The target was a helix-turn-helix transcriptional regulator from Betaproteobacteria.

Target sequence: MPKKRPALICSDGHQARQLRHQLAMKQDEFWARIAVKQSAGSRYESDTNPLPIHVACMLHIAYGPSARAQKLVEWLRQSKTD

Starting minibinder sequence: MISEEELSEETLKEAMIIILIAAIKEKFKESGPKEALEFFEEVLDGLDDGVARELAEELSEEIRELIEEEENN

In silico complex, binder last:
């Protein structure tokens, strides 16, 4: 049974918006780093669309502390094995 | 432990592939291959067009392997 998923640095679009503001990044710049369209990112930030789990994971890896990102990657790799 | 020294584009792309494969595997286990492919298509719709093309090729290989593993079980 896989371990519990590490807590993500952003669990919803409002937290992603807060993170972007903390980093002083423009919307297109912030979302492009994880290959998300600016228009999709805008919808996540406004709660027009819920933040998908894979996007939340990509944010964690791209912007989170390295040690936490590594733990998430390890957890994801365990999910791949059967 | 470190602030980002700017993940290389290559490293970030590799991490994205791992993340997406794990998410698609979860959908596959929950709902089968059809629902997993629909999820894959939704993922690609949200990605930047240039990057989406590169990732779609790599993800398609991984998804095809996943489907083949399922059929061998």
């Amino acid at each position: 049974m896989p371990k519990k998923r590490p807590a993500l640095i952003c669990s919803d679009g409002h937290q992603a918006r807060q993170l972007r503001h903390q980093l002083a990044m423009k919307q297109d710049e912030f979302w492009a780093r994880i290959a998300v369209k600016q228009s999709a990112g805008s919808r996540y930030e406004s709660d027009t669309n819920p933040l998908p789990i894979h996007v939340a994971c990509m944010l964690h890896i791209a912007y989170g502390p390295s040690a936490r990102a590594q733990k998430l990657v390890e957890w994801l790799r365990q999910s791949k094995t059967d | 432990m470190i602030s980002e020294e700017e993940l290389s584009e290559e490293t970030l792309k590799e991490a994205m592939i791992i993340i997406l494969i794990a998410a698609i595997k979860e959908k596959f286990k929950e709902s089968g291959p059809k629902e997993a492919l629909e999820f894959f298509e939704e993922v690609l719709d949200g990605l930047d067009d240039g990057v989406a093309r590169e990732l779609a090729e790599e993800l398609s290989e991984e998804i095809r392997e996943l489907i083949e593993e399922e059929e061998n079980n």

All structures and binding effects described here were computed, and none was measured.

The first mutant carried Ile18→Glu, in the binder's first helix. The starting design had no reliable placement on the target, so Ile18 had no assignable partners. The predicted outcome, relative to the start, was a wash. The mutant could not be placed either, and the starting sequence remained the working design.

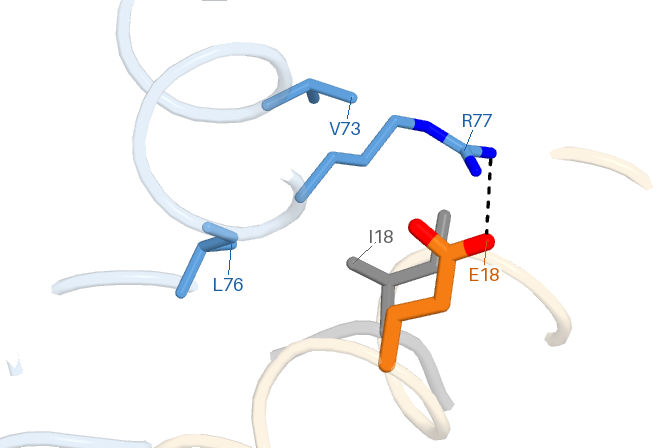
Ile18→Glu, with the old side chain in gray, the new one in orange, and target Val73, Leu76 and Arg77 in blue. Throughout, dashed lines are the polar contacts of just the one model drawn; the discussion ignores those that don't recur across predictions.

Ile2→Asn/Arg64→Glu changed the N-terminal loop and third helix, again at residues without defined contacts. Predicted affinity stayed about level with the working design. No convincing complex emerged, and the pair was dropped.

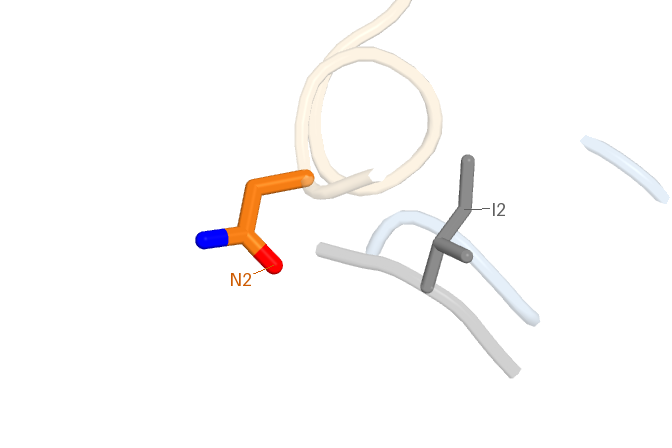
Ile2→Asn, with the old binder overlaid on the new pose and no target residue near enough to draw.

Ile19→Glu/Lys25→Gln replaced two first-helix residues whose partners were unknown. Against the working design, this mutant lost on predicted affinity and was discarded. Its position was still uncertain, so contacts could not explain the loss.

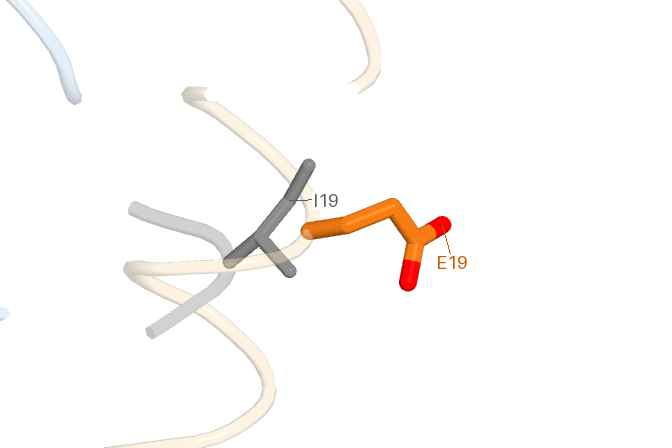
Ile19→Glu, with the old binder overlaid on the new pose and no target residue within drawing range.

Met16→Ile put a branched side chain in place of a flexible one in the same unplaced helix. The prediction classed it as affinity-neutral. The binding mode remained unresolved, and methionine stayed.

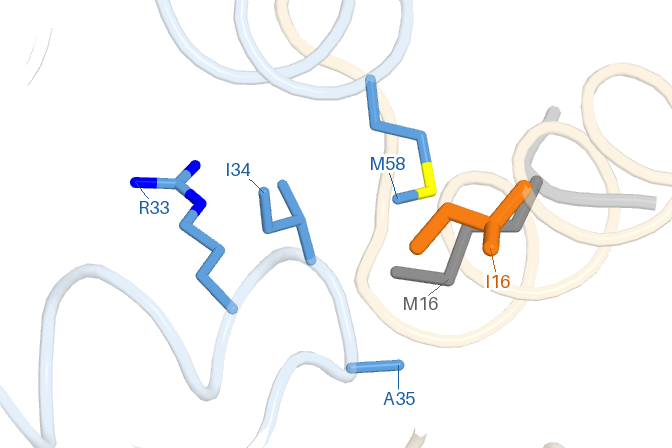
Met16→Ile beside target Arg33, Ile34, Ala35 and Met58.

Glu4→Tyr/Met16→Gln made that position polar and added an aromatic ring to the N-terminal loop. The pair hardly moved predicted binding. It gave no dependable interface and was not kept.

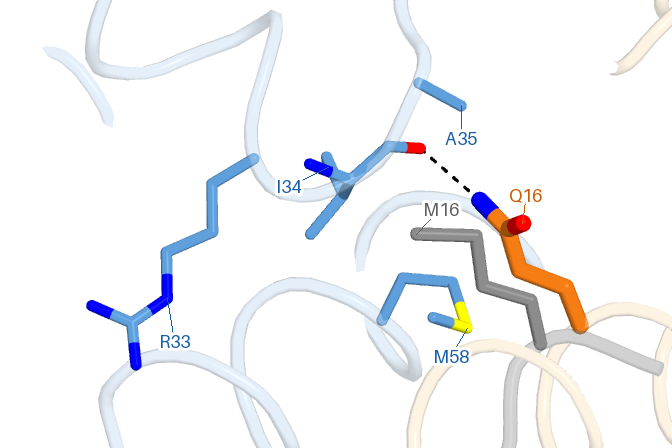
Met16→Gln with target Arg33, Ile34, Ala35 and Met58.

Glu6→Met/Lys29→His/Leu47→Phe altered two loop residues and, at position 29, the first helix, none with established partners. The combination seemed inconsequential for modelled binding. The added hydrophobic surface did not settle the binder on the target, and the working design stood.

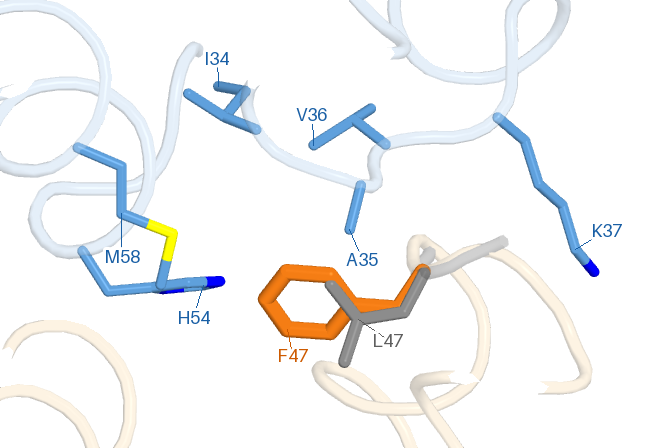
Leu47→Phe near target Ile34, Ala35, Val36, Lys37, His54 and Met58.

Asp45→Tyr/Val51→Trp introduced large aromatics into the second and third helices, where contacts were likewise undefined. The computed result was essentially no change. Docking stayed ambiguous, and neither was retained.

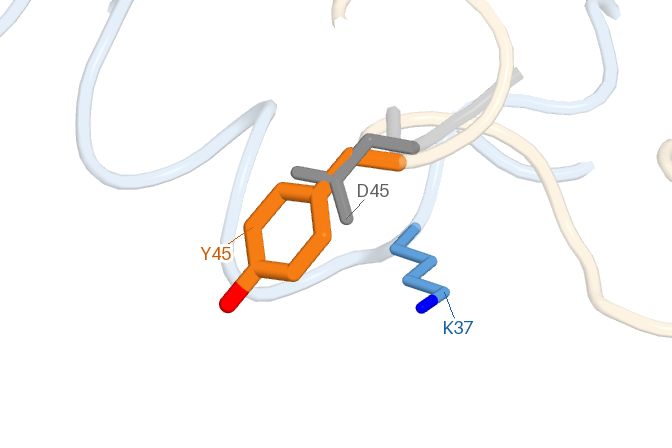
Asp45→Tyr beside target Lys37.

Ile19→Ala trimmed a first-helix side chain, still without known partners, to a methyl group. Afterwards the binder showed a predicted gain in affinity, and this became the working design. It now had a well-defined position, with Ala19 against target His54 and Cys57. Probably the helix needed a small residue here to approach closely, which neither isoleucine nor glutamate had offered.

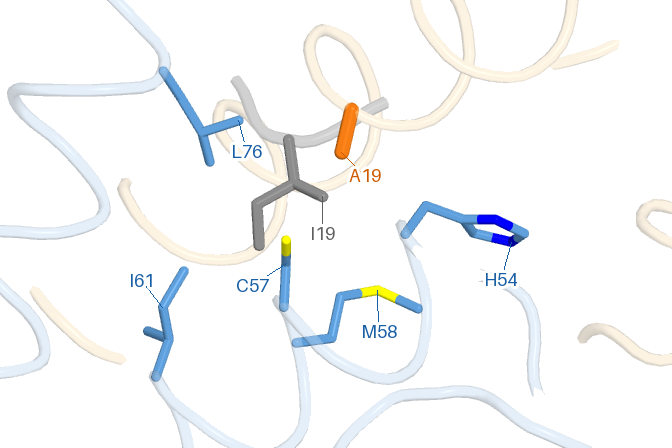
Ile19→Ala among target His54, Cys57, Met58, Ile61 and Leu76.

Leu12→Arg/Glu14→Ile/Gly46→Ala changed three interface residues. In the first helix, Leu12 had rested on target Met58 and Ile61, and Glu14 had formed a salt bridge with target Arg77. In the second, Gly46 had shared a backbone hydrogen bond with target Lys37. The mutant lost heavily on predicted affinity and was rejected. It could no longer be placed reliably. A charge on a hydrophobic patch, a missing ion pair or a more restricted backbone could each have contributed.

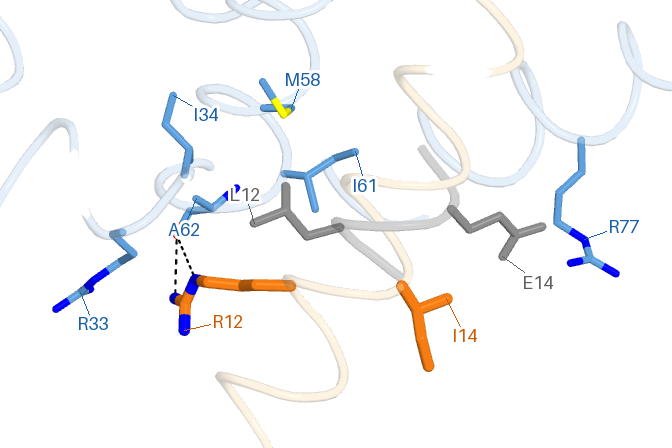
Leu12→Arg/Glu14→Ile with target Arg33, Ile34, Met58, Ile61, Ala62 and Arg77.

Thr11→Glu/Ala15→Leu/Ala22→Ile ran along one face of the first helix. Thr11 had touched target Val73, Ala15 had grazed target Ile61 and Leu76, and Ala22 had lacked a consistent partner. The set was predicted to enhance affinity and was carried forward. Glu11 paired with target Arg77, Leu15 lay against target Ile61, Val73 and Leu76, and Ile22 reached target Trp75. Meanwhile Glu14 let go of target Arg77, and Leu12 eased off target Ile61. Fuller coverage of the nonpolar surface plausibly outweighed those losses, though this mutant could not separate the three contributions.

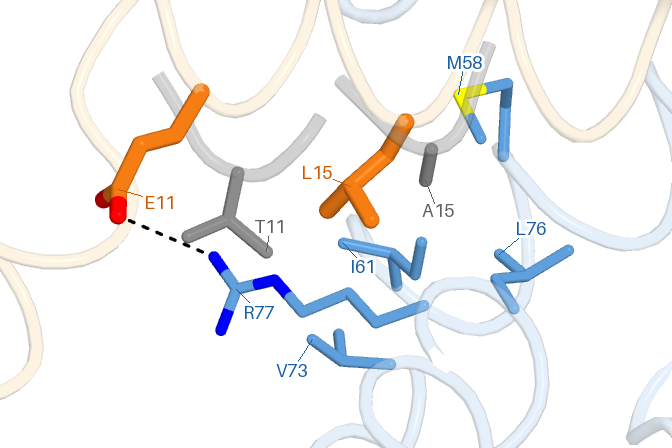
Thr11→Glu/Ala15→Leu with target Met58, Ile61, Val73, Leu76 and Arg77.

Glu11→Arg/Ala23→Ile reversed the charge facing target Arg77 and enlarged a first-helix alanine that had skimmed target Ile53 and His54. It severely impaired predicted binding and was dropped. Arg11 found no lasting partner, Ile23 pressed on target His54 and Cys57, and the binder shifted. Although new contacts formed elsewhere, Leu15 and Ile18 came off target Leu76, and Ile18 also left target Lys80. Charge repulsion, crowding at position 23, or both may have displaced the helix.

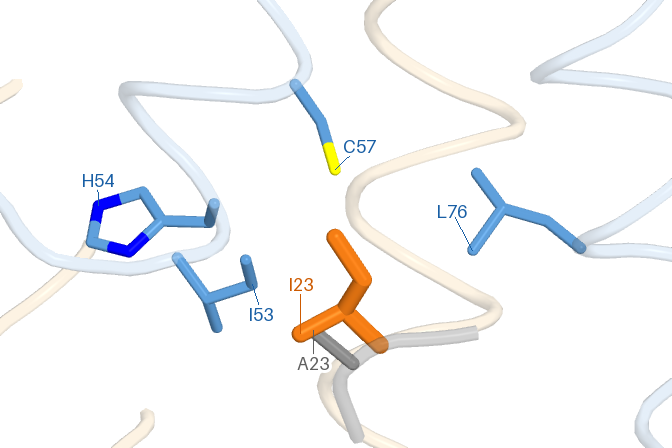
Ala23→Ile, with the old binder overlaid on the new pose, beside target Ile53, His54, Cys57 and Leu76.

Met16→Ser/Ile18→Tyr replaced a methionine lying on target Met58 and an isoleucine lying on target Leu76 and Lys80. The pair appeared strongly unfavorable to modelled binding and was not kept. Both new residues preserved those contacts, and Tyr18 also met target Arg77, whose salt bridge with Glu11 disappeared. The ring may have disturbed that ion pair, while serine probably made a poorer partner for target Met58.

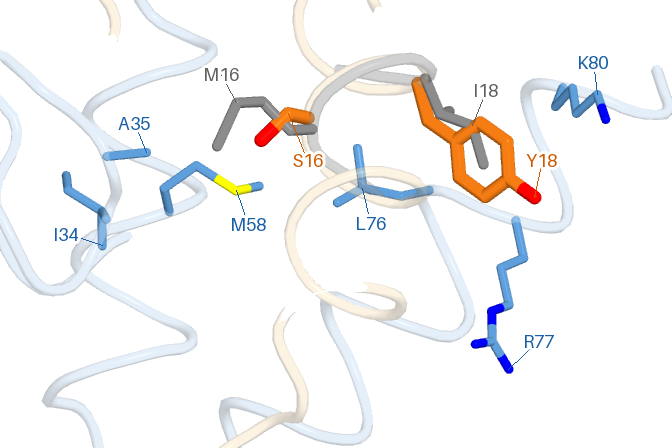
Met16→Ser/Ile18→Tyr with target Ile34, Ala35, Met58, Leu76, Arg77 and Lys80.

Ile22→Thr changed only the residue resting on target Trp75. The predicted outcome against the working design was a loss, so isoleucine stayed. Threonine, like the earlier alanine, made no persistent contact, suggesting that reaching the indole took a longer nonpolar side chain.

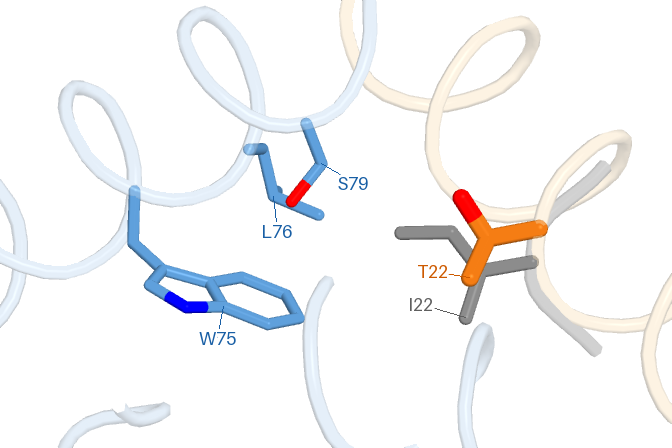
Ile22→Thr beside target Trp75, Leu76 and Ser79.

Met1→Ser/Leu12→Phe changed the unengaged N-terminal residue and a leucine that by then only brushed target Met58 and Ile61. With both in place, the binder gained predicted affinity and became the working design. Phe12 sat against target Ile34 and Met58, while Ser1 lightly touched target Tyr63, Gly64 and Ser66. The ring may have filled the hydrophobic patch better, but its effect was not isolated from the serine's.

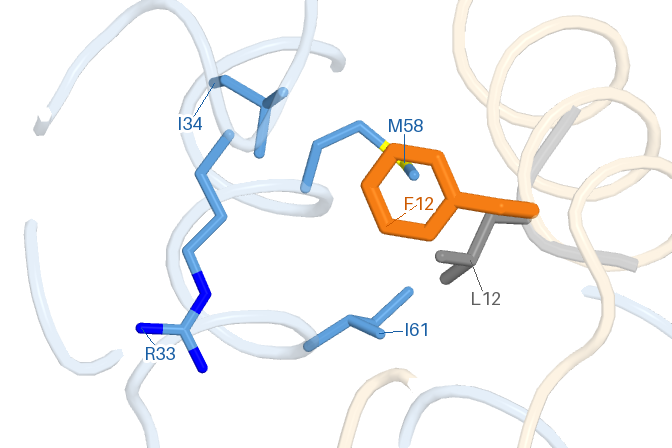
Leu12→Phe among target Arg33, Ile34, Met58 and Ile61.

Met16→Leu/Val43→Ala exchanged the methionine on target Met58 and shortened a second-helix valine that had leaned on target His54. This mutant won on predicted affinity and was adopted. Leu16 kept the contact with target Met58, while Ala43 scarcely reached target His54. Binder Phe39 now met that histidine and Phe12 extended to target Ala35, although Glu14 lost a salt bridge to target Lys80. Together the substitutions may have let both rings settle closer.

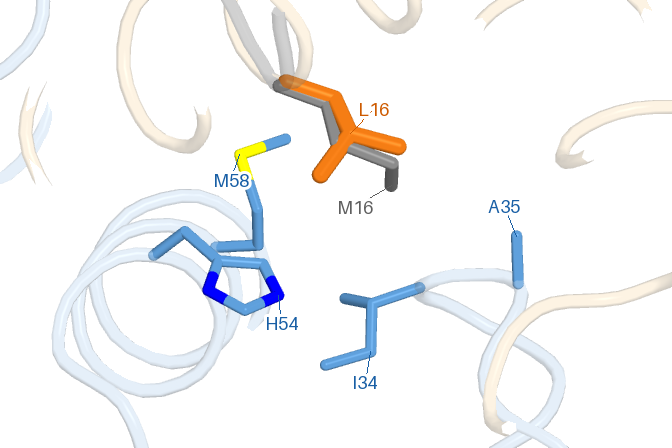
Met16→Leu with target Ile34, Ala35, His54 and Met58.

Ala23→Gln/Ala43→Asn/Leu47→Ser made three lightly engaged residues polar. Ala23 had been beside target Ile53 and His54, Ala43 beside the same histidine, and loop residue Leu47 beside target Ala35, Val36 and Lys37. The prediction classed the mutant as strongly affinity-reducing, and it was rejected. No trustworthy complex remained to explain why. Larger amides may have crowded target His54, or losing the leucine may have loosened the binder's loop.

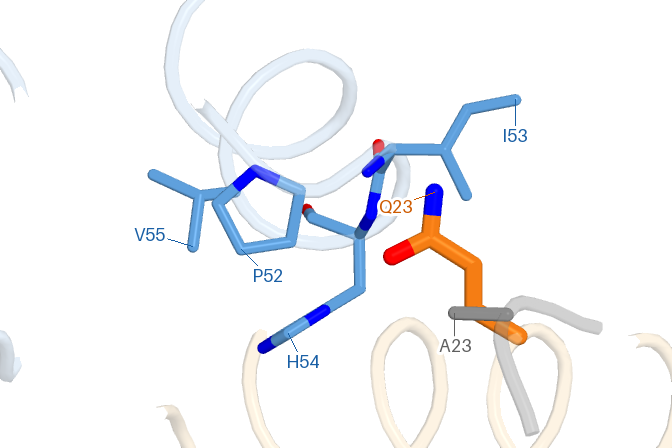
Ala23→Gln, with the mutant overlaid on the earlier design's pose, near target Pro52, Ile53, His54 and Val55.

The best design therefore carried Met1→Ser/Thr11→Glu/Leu12→Phe/Ala15→Leu/Met16→Leu/Ile19→Ala/Ala22→Ile/Val43→Ala. It was predicted to bind far better than the start, through a confidently modelled interface.

Final sequence: SISEEELSEEEFKELLIIALIIAIKEKFKESGPKEALEFFEEALDGLDDGVARELAEELSEEIRELIEEEENN

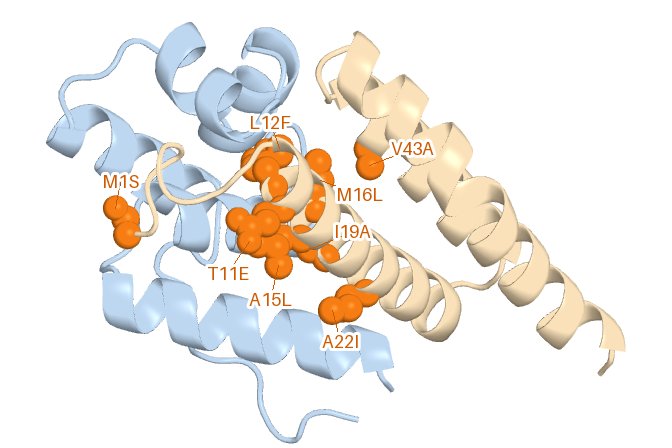
The final complex, with the target in pale blue, the binder in pale orange and side chains that differ from the start as orange spheres.

Overall, the predictions favored a hydrophobic first helix with side chains sized to the target's surface. Phe12, Leu15 and Leu16 gathered around target Met58, Leu15 and Ile18 covered target Leu76, and Ile22 reached target Trp75. Near target His54 they favored small residues, most clearly alanine at 19 and more tentatively at 23 and 43, with binder Leu20 and Phe39 supplying bulkier packing. Acidic residues complemented the target's basic ones, Glu11 and Glu14 pairing with target Arg77 and Asp49 with target Lys37. Binder Asp45, Gly46 and Asp48 held the target loop at Ala35 and Lys37 through hydrogen bonds involving the backbone.

The clearest things to avoid were bulk at binder position 19 and a short polar residue at 22. On the weaker evidence of combined substitutions, the predictions also disfavored arginine at 11 or 12, serine at 16 alongside tyrosine at 18, and larger side chains at 23 and 43.